A Nanobody Against a Peptidase Inhibitor I78 Family Protein

Target, the peptidase inhibitor I78 family protein from Pseudomonas: MSIDLQQHLDTAKQYVGQQYSEELRAELANKTGLAVRPRGIGYIMTRDYNPARINLLVENEIITHVTMGN
Starting binder, a nanobody, numbered like the target sequentially along the chain: QVQLQESGGGLVQAGGSLRLSCTTSGLLSNISEISWFRQAPGEEREFVGAIEWSGGGTDYADSVKGRFTISRDNAKNTFYLQMNSLKTEDTAVYYCAASRPRGGSPYRADTYWGQGTQVTVSS

This is the structural model for those sequences.
């Protein structure tokens, strides 16, 4: 993973523990310049390939993890 | 509303194969995908794989890639999970789920669940 992608992942990790919202997703996308999507039950699980996408894993409306890719 | 019914679970020896079915009925408009999840006792439901309703594109959890295949019967609204090279770690209740995108909120979906079918893999 490139240094730039790792920095963006580290930025996204600051959101862990916050309540997921579209406003928060858009804010993170704007800060990083990367696509950002939620993942989990209650969210669409698409199969497009994007290795630089930030995934916000959401459980009970709370962001629990962040990952990159897919 | 959309209804889902899983079938085909049972007891199988490690290294064996099993095919699960998910029959969908009721309100089927605007469903975006059918997915499979599994849940072992004391654990949260784990994503297994998914298939797009229209495009047939599939995706799988790393733990099952190469062993599990999701397909659809084109003549019916029935989806299959073919499980090969089964391991004891695959023991779980398997659920199929349908996702319908929720308008007015990007990325959100309403998720509809079947009742589940037990798969037990013995060594």
């Amino acid at each position: 993973m490139s240094i730039d992608l790792q920095q963006h992942l580290d930025t996204a990790k600051q959101y862990v523990g916050q309540q997921y919202s579209e406003e928060l997703r858009a804010e993170l996308a704007n800060k990083t310049g990367l696509a950002v999507r939620p993942r989990g039950i209650g969210y669409i699980m698409t199969r497009d390939y994007n290795p630089a996408r930030i995934n916000l894993l959401v459980e009970n409306e709370i962001i629990t993890h962040v990952t990159m890719g897919n | 509303q959309v209804q889902l019914q899983e079938s085909g679970g049972g007891l199988v020896q490690a290294g064996g194969s099993l095919r699960l079915s998910c029959t969908t009925s009721g309100l089927l408009s605007n469903i975006s995908e059918i997915s499979w999840f599994r849940q072992a006792p004391g654990e949260e439901r784990e994503f297994v794989g998914a298939i797009e309703w229209s495009g047939g594109g599939t995706d799988y959890a790393d733990s099952v890639k190469g062993r599990f295949t999701i397909s659809r019967d084109n003549a019916k609204n029935t989806f299959y999970l073919q499980m090969n090279s089964l391991k004891t770690e695959d023991t779980a209740v398997y659920y199929c789920a349908a996702s319908r995108p929720r308008g007015g909120s990007p990325y959100r979906a309403d998720t509809y669940w079947g009742q589940g079918t037990q798969v037990t893999v013995s060594s």

Every structure and every effect described here is computed; no binding measurement stands behind any of them.

1. Judged against the current lead, here the starting binder, P101->V/P106->N/A109->Y is predicted to confer greatly diminished binding to the target. All three residues sit in CDR3. In the lead, P101 packs against the target's I44, P106 against its E22, and A109 pairs backbone to backbone with its G42. The model gives no reliable placement for the replacements. One possible reason is bulk: Y is far larger than the A it replaces. The lead is unchanged.

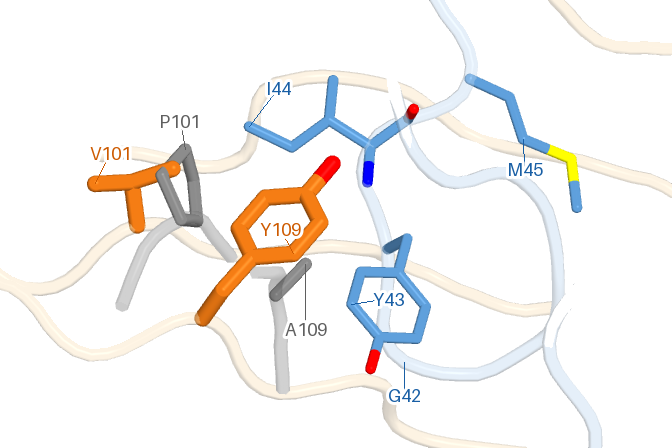
P101->V and A109->Y laid onto the earlier pose, with old side chains gray, new ones orange and target residues G42, Y43, I44 and M45 blue. Dashes in these pictures mark polar contacts in a single prediction; the discussion ignores those that don't recur across predictions.

2. Let's talk about E52->V/R108->L. It is predicted to hurt binding to the target. In CDR2, E52 lies against the target's R47; in CDR3, R108 hydrogen-bonds to and packs on Y43 and forms a salt bridge with E61. V and L carry no charge, so neither can replace a charged contact, which probably contributes. The new interface cannot be read with confidence, and the lead stands.

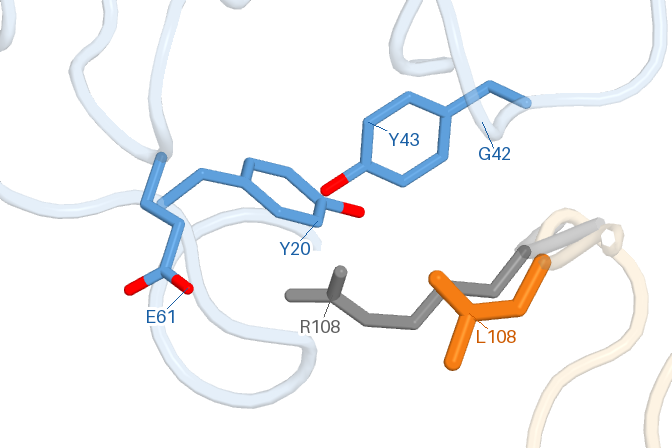
R108->L beside target residues Y20, G42, Y43 and E61.

3. Introduced into the binder, Y107->L/R108->Y gives a predicted affinity that is severely compromised. In the lead, CDR3 residue Y107 packs on the target's R25, R37 and P38 and pairs through its backbone with I44, while its neighbor R108 holds Y43 and E61. L has no aromatic ring and Y no positive charge, so both sites plausibly lose something useful. No dependable pose shows what replaces them. The lead is kept.

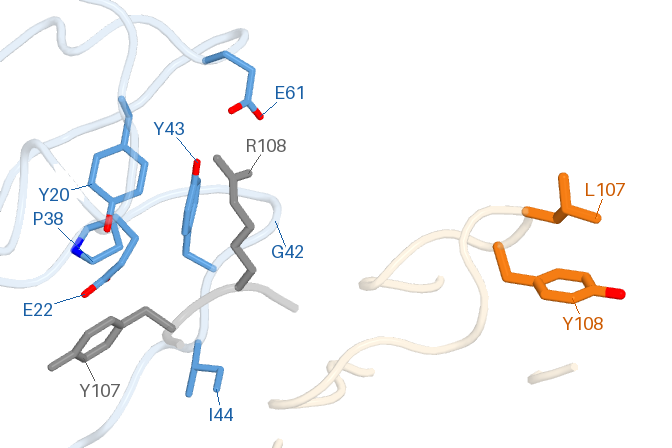
Y107->L and R108->Y laid onto the earlier pose, near target residues Y20, E22, P38, G42, Y43, I44 and E61.

4. E33->L/A50->W renders the binder much less potent, by prediction, at binding the target. E33, in CDR1, forms a salt bridge with the target's R47, packs on M45 and hydrogen-bonds to that residue's backbone. A50, in CDR2, only grazes R47. L is uncharged and cannot answer R47, a likely part of the loss, though W at 50 is untested alone. The modelled contacts are too uncertain to say more, and neither change is carried forward.

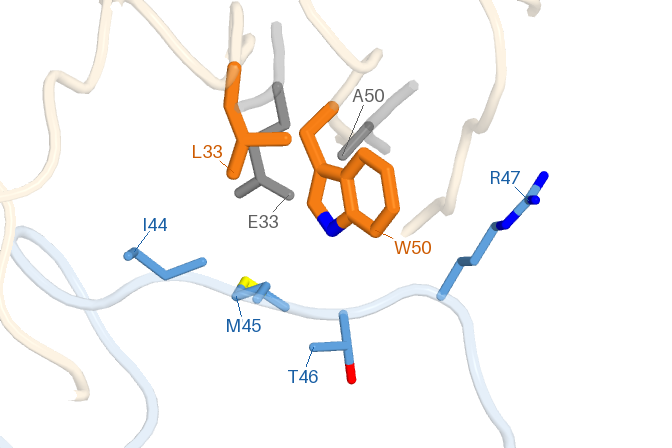
E33->L and A50->W near target residues I44, M45, T46 and R47.

5. Our calculations indicate that T58->Y/Y107->W/A109->P strongly disfavors complex formation with the target. T58, in CDR2, makes only slight contact with the target's R47. Y107 packs on R25, R37 and P38, and both it and A109 pair through their backbones with the target, at I44 and G42. P lacks the backbone N-H of other residues, which may make such pairing harder to keep. The new arrangement is unresolved, and the lead remains.

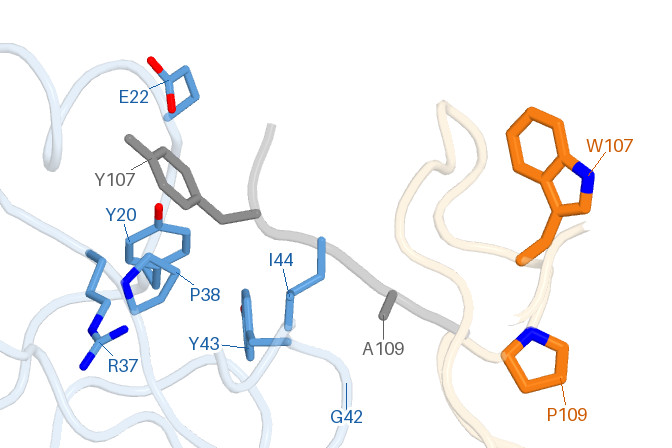
Y107->W and A109->P laid onto the earlier pose, near target residues Y20, E22, R37, P38, G42, Y43 and I44.

6. Judged against the current lead, E33->W/P106->R/A109->H is predicted to confer greatly diminished binding to the target. The lead has E33 bridging to the target's R47 and bonded to the backbone of M45, P106 resting on E22, and A109 paired with G42. W is large and neutral, so the charge facing R47 disappears, which may matter here. With three changes together and no trustworthy pose, the blame cannot be divided. The lead holds.

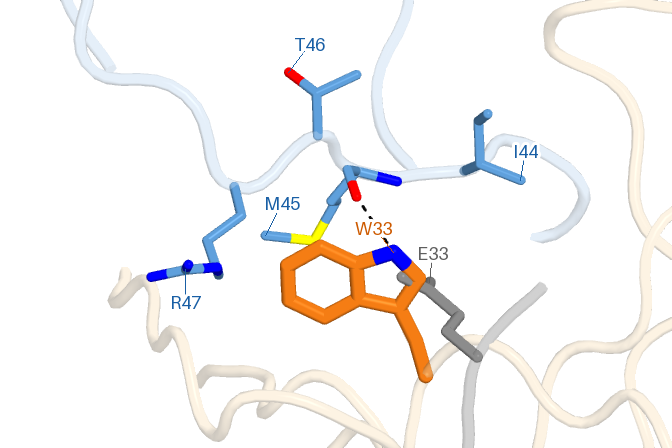
E33->W near target residues I44, M45, T46 and R47.

7. Let's talk about A50->D/A109->F. It is predicted to hurt binding to the target badly. A50 makes only light contact with the target's R47, whereas A109 joins the backbone of G42. D would bring a negative charge near R47, yet any benefit is not enough to rescue the pair. The bulk of F in place of A is a plausible culprit, but the predicted interface is too unsure to confirm it. The lead is retained.

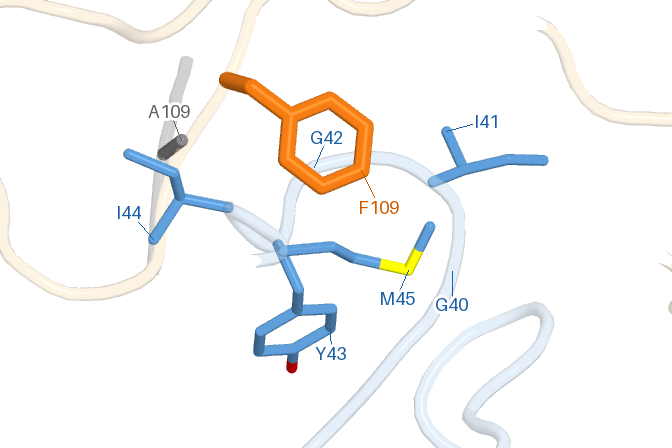
A109->F near target residues G40, I41, G42, Y43, I44 and M45.

8. Introduced into the binder, E33->T/E52->M/Y107->W gives a predicted affinity that is compromised. E33 and E52 both meet the target's R47 in the lead, and Y107 covers R25, R37 and P38. T and M are neutral, so two negative charges near R47 vanish at once, a reasonable partial explanation. W keeps an aromatic ring at 107, but its own effect is hidden among the others, and its contacts are not settled. The lead does not change.

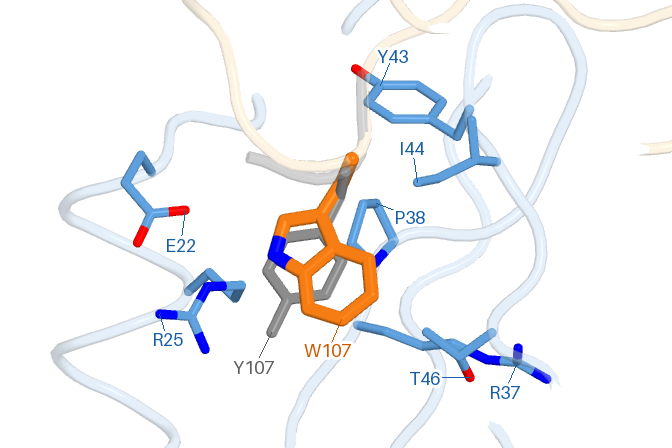
Y107->W near target residues E22, R25, R37, P38, Y43, I44 and T46.

9. S32->G/R108->Y/T111->V renders the binder far less potent, by prediction, at binding the target. S32, in CDR1, brushes the target's I44. In CDR3, R108 serves Y43 and E61, and T111 hydrogen-bonds to the backbone of G42. Y is uncharged and cannot keep the salt bridge with E61, which probably costs something. No firm pose separates the three effects, so the lead stays as it is.

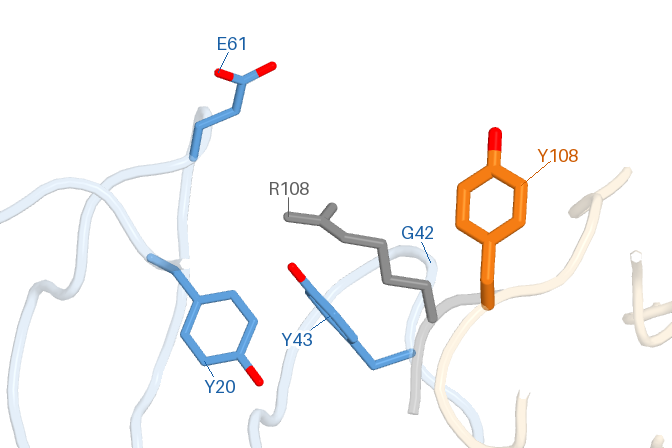
R108->Y near target residues Y20, G42, Y43 and E61.

10. Our calculations indicate that P106->N/R108->I strongly disfavors complex formation with the target. P106 packs on the target's E22, and R108 engages Y43 and E61. I is greasy and neutral, so it offers E61 no opposite charge, a likely contribution to the loss. The role of N at 106 remains open, since the pair is tested together and its placement is unclear. Neither change is kept.

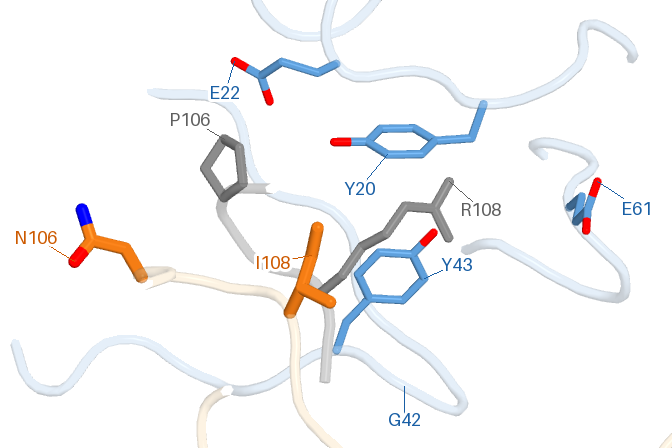
P106->N and R108->I near target residues Y20, E22, G42, Y43 and E61.

11. Judged against the current lead, S29->D/E33->G/T111->I is predicted to confer greatly diminished binding to the target. S29, in CDR1, has no lasting contact with the target; E33 contacts M45 and R47; T111 bonds to the backbone of G42. G has no side chain to supply E33's charge or its hydrogen bond, so this change may weigh heavily. The interface is again poorly defined, and the starting binder is still the lead.

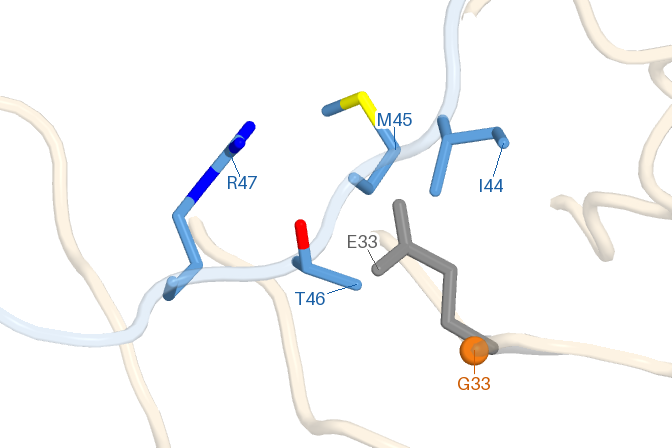
E33->G near target residues I44, M45, T46 and R47.

12. Let's talk about E33->D/E52->T. It is predicted to help binding to the target. D33 keeps the packing on the target's M45 and the hydrogen bond to its backbone, although the salt bridge with R47 is absent from this pose. T52 packs on T46 as well as R47. Nearby, A50 packs on T46, P106 gains a backbone hydrogen bond to R47, and D59 shifts from R47 to N70. D is shorter than E but equally negative, which may suit this site. The two changes are not separated. Both are carried forward in a new lead.

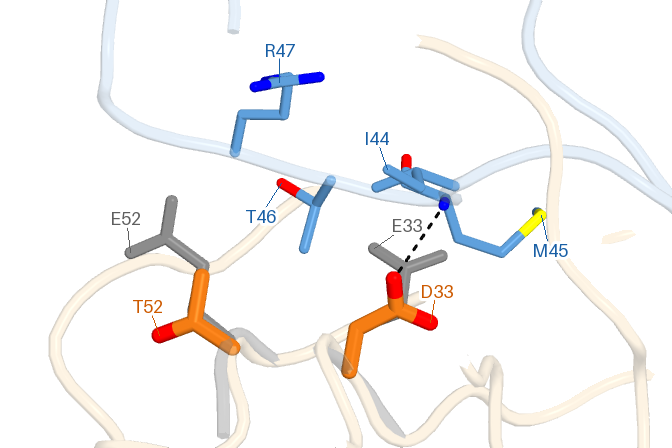
E33->D and E52->T with the old binder laid onto the new pose, near target residues I44, M45, T46 and R47.

13. Introduced into the binder, G57->W/S99->L/T111->V gives a predicted affinity that is improved. G57, in CDR2, and S99, in CDR3, touch the target only lightly in the lead; W57 now packs on R47 and D48, and L99 on I44. V111 gives up T111's hydrogen bond to the backbone of G42. S32 gains hydrogen bonds to R47 and D33 packs on I44, while F37 and F47 release M45 and A50 releases T46. Added nonpolar surface at 57 and 99 plausibly outweighs the losses. All three changes join the lead.

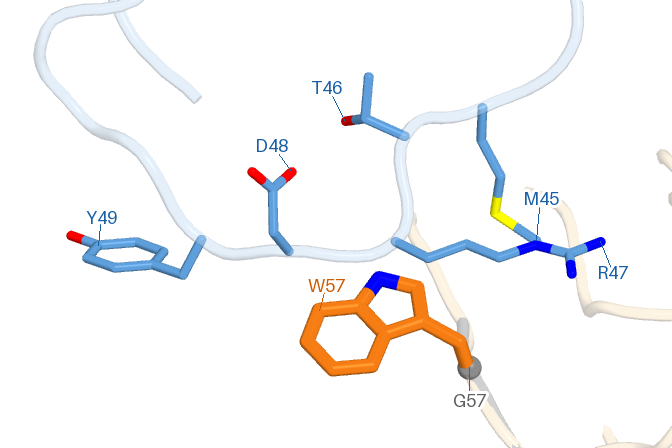
G57->W with the old binder laid onto the new pose, near target residues M45, T46, R47, D48 and Y49.

14. L99->K/R108->Q renders the binder less potent, by prediction, at binding the target. K99 trades packing on the target's I44 for hydrogen bonds to the backbones of G40, I41 and Y43. Q108 still packs on Y43 but loses its hydrogen bond and the salt bridge with E61. D33 also loses its salt bridge with R47. Q is neutral, so the lost charge pairing with E61 is a likely factor. The lead keeps L99 and R108.

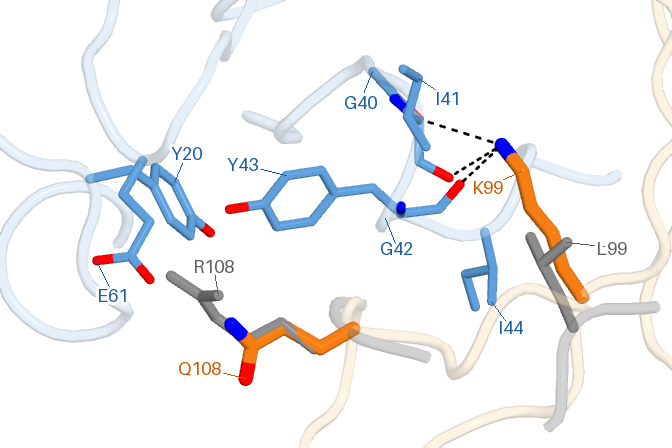
L99->K and R108->Q near target residues Y20, G40, I41, G42, Y43, I44 and E61.

15. Our calculations indicate that I51->L/D59->N disfavors complex formation with the target. Both residues are in CDR2. I51 and L51 alike make faint contact with the target's M45; D59 lightly touches R37 and M45, N59 instead R39 and M45. S32 loses a hydrogen bond to R47, and A50 its packing on M45. N lacks D's negative charge, which may count among so many arginines. The lead is untouched.

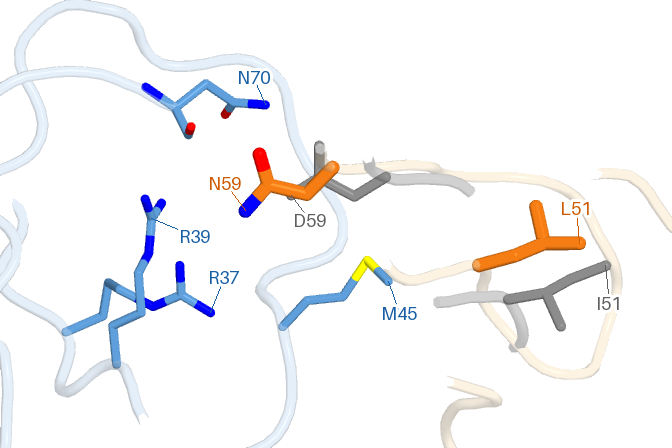
I51->L and D59->N near target residues R37, R39, M45 and N70.

16. Judged against the current lead, I51->L/P106->Y/A109->L is predicted to confer greatly diminished binding to the target. I51 barely meets the target's M45, P106 packs on E22, and A109 pairs with the backbone of G42. L at 109 is bulkier than A, a plausible source of trouble where the chains run close. The new contacts cannot be trusted, so this stays an inference, and the lead persists.

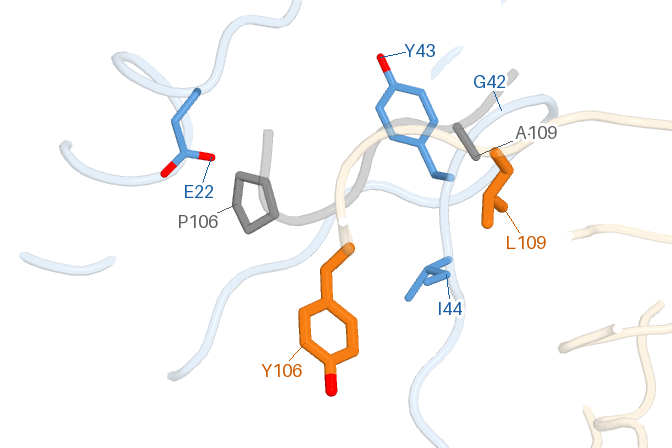
P106->Y and A109->L near target residues E22, G42, Y43 and I44.

17. Let's talk about N30->G/G104->R/S105->G. It is predicted to help binding to the target. N30, in CDR1, and G104 and S105, in CDR3, have no steady contact with the target beforehand; afterward only G105 makes a slight one, with E22. Elsewhere Y60 gains a backbone hydrogen bond to R39, and A50 loses its packing on M45. These contacts do not really explain the gain. All three changes enter the new lead.

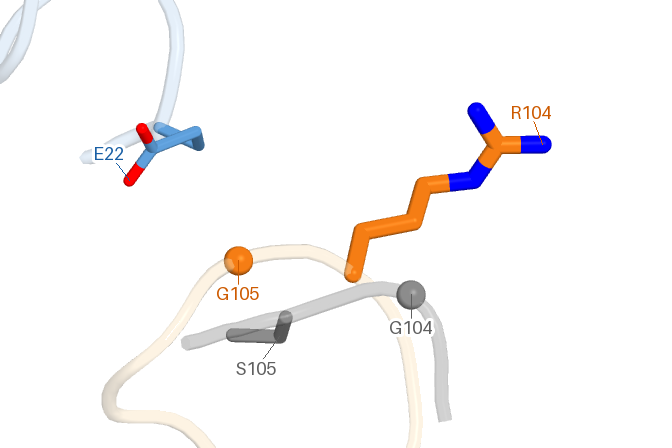
G104->R and S105->G near target residue E22.

18. Introduced into the binder, I51->F/P106->R/Y107->H gives a predicted affinity that is severely compromised. F51 touches the target's M45 as faintly as I51 does, and R106 loses P106's light contacts with E22, R25 and I44. H107 keeps P38 and the backbone pairing with I44 but no longer packs on R25 or R37. S32 and Y60 each lose a hydrogen bond, to R47 and R39. H has a smaller ring than Y, which may explain the reduced packing. The lead is not replaced.

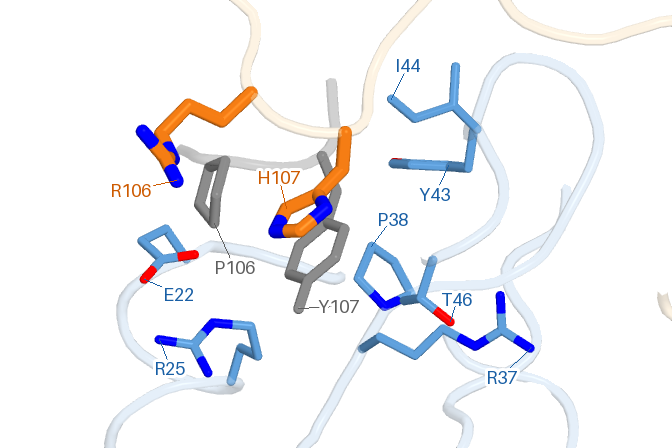
P106->R and Y107->H near target residues E22, R25, R37, P38, Y43, I44 and T46.

The best design overall is therefore the lead from trial 17, which combines the changes of trials 12, 13 and 17 and is predicted to bind far better than the starting binder.

Final binder: QVQLQESGGGLVQAGGSLRLSCTTSGLLSGISDISWFRQAPGEEREFVGAITWSGGWTDYADSVKGRFTISRDNAKNTFYLQMNSLKTEDTAVYYCAALRPRGRGPYRADVYWGQGTQVTVSS

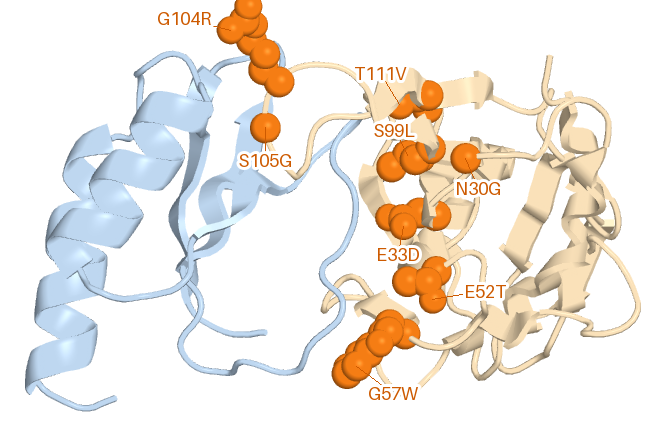
The whole final complex, target pale blue and binder pale orange, with the side chains that differ from the start as orange spheres.

What does this target want from a binder? The predictions favor negative charge facing its arginines: D at 33 for R47, and D at 59 for R37 and R39. They favor R at 108, which meets Y43 and E61; no neutral replacement does well. Y107 is best left alone, since L, W and H all appear in losing sets, and so is A109, where every larger residue tried does too. Nonpolar W57 and L99 look useful over R47, D48 and I44, though they arrive together with V111. That same V also appears in a losing set, so the hydrogen bond of T111 seems dispensable rather than harmful. T52 is favored only alongside D33. Changes at 51 and 106 are best avoided, but none is tested alone. The gain from G30, R104 and G105 is a reminder that residues with little contact can still matter in the predictions, for reasons the contacts leave open.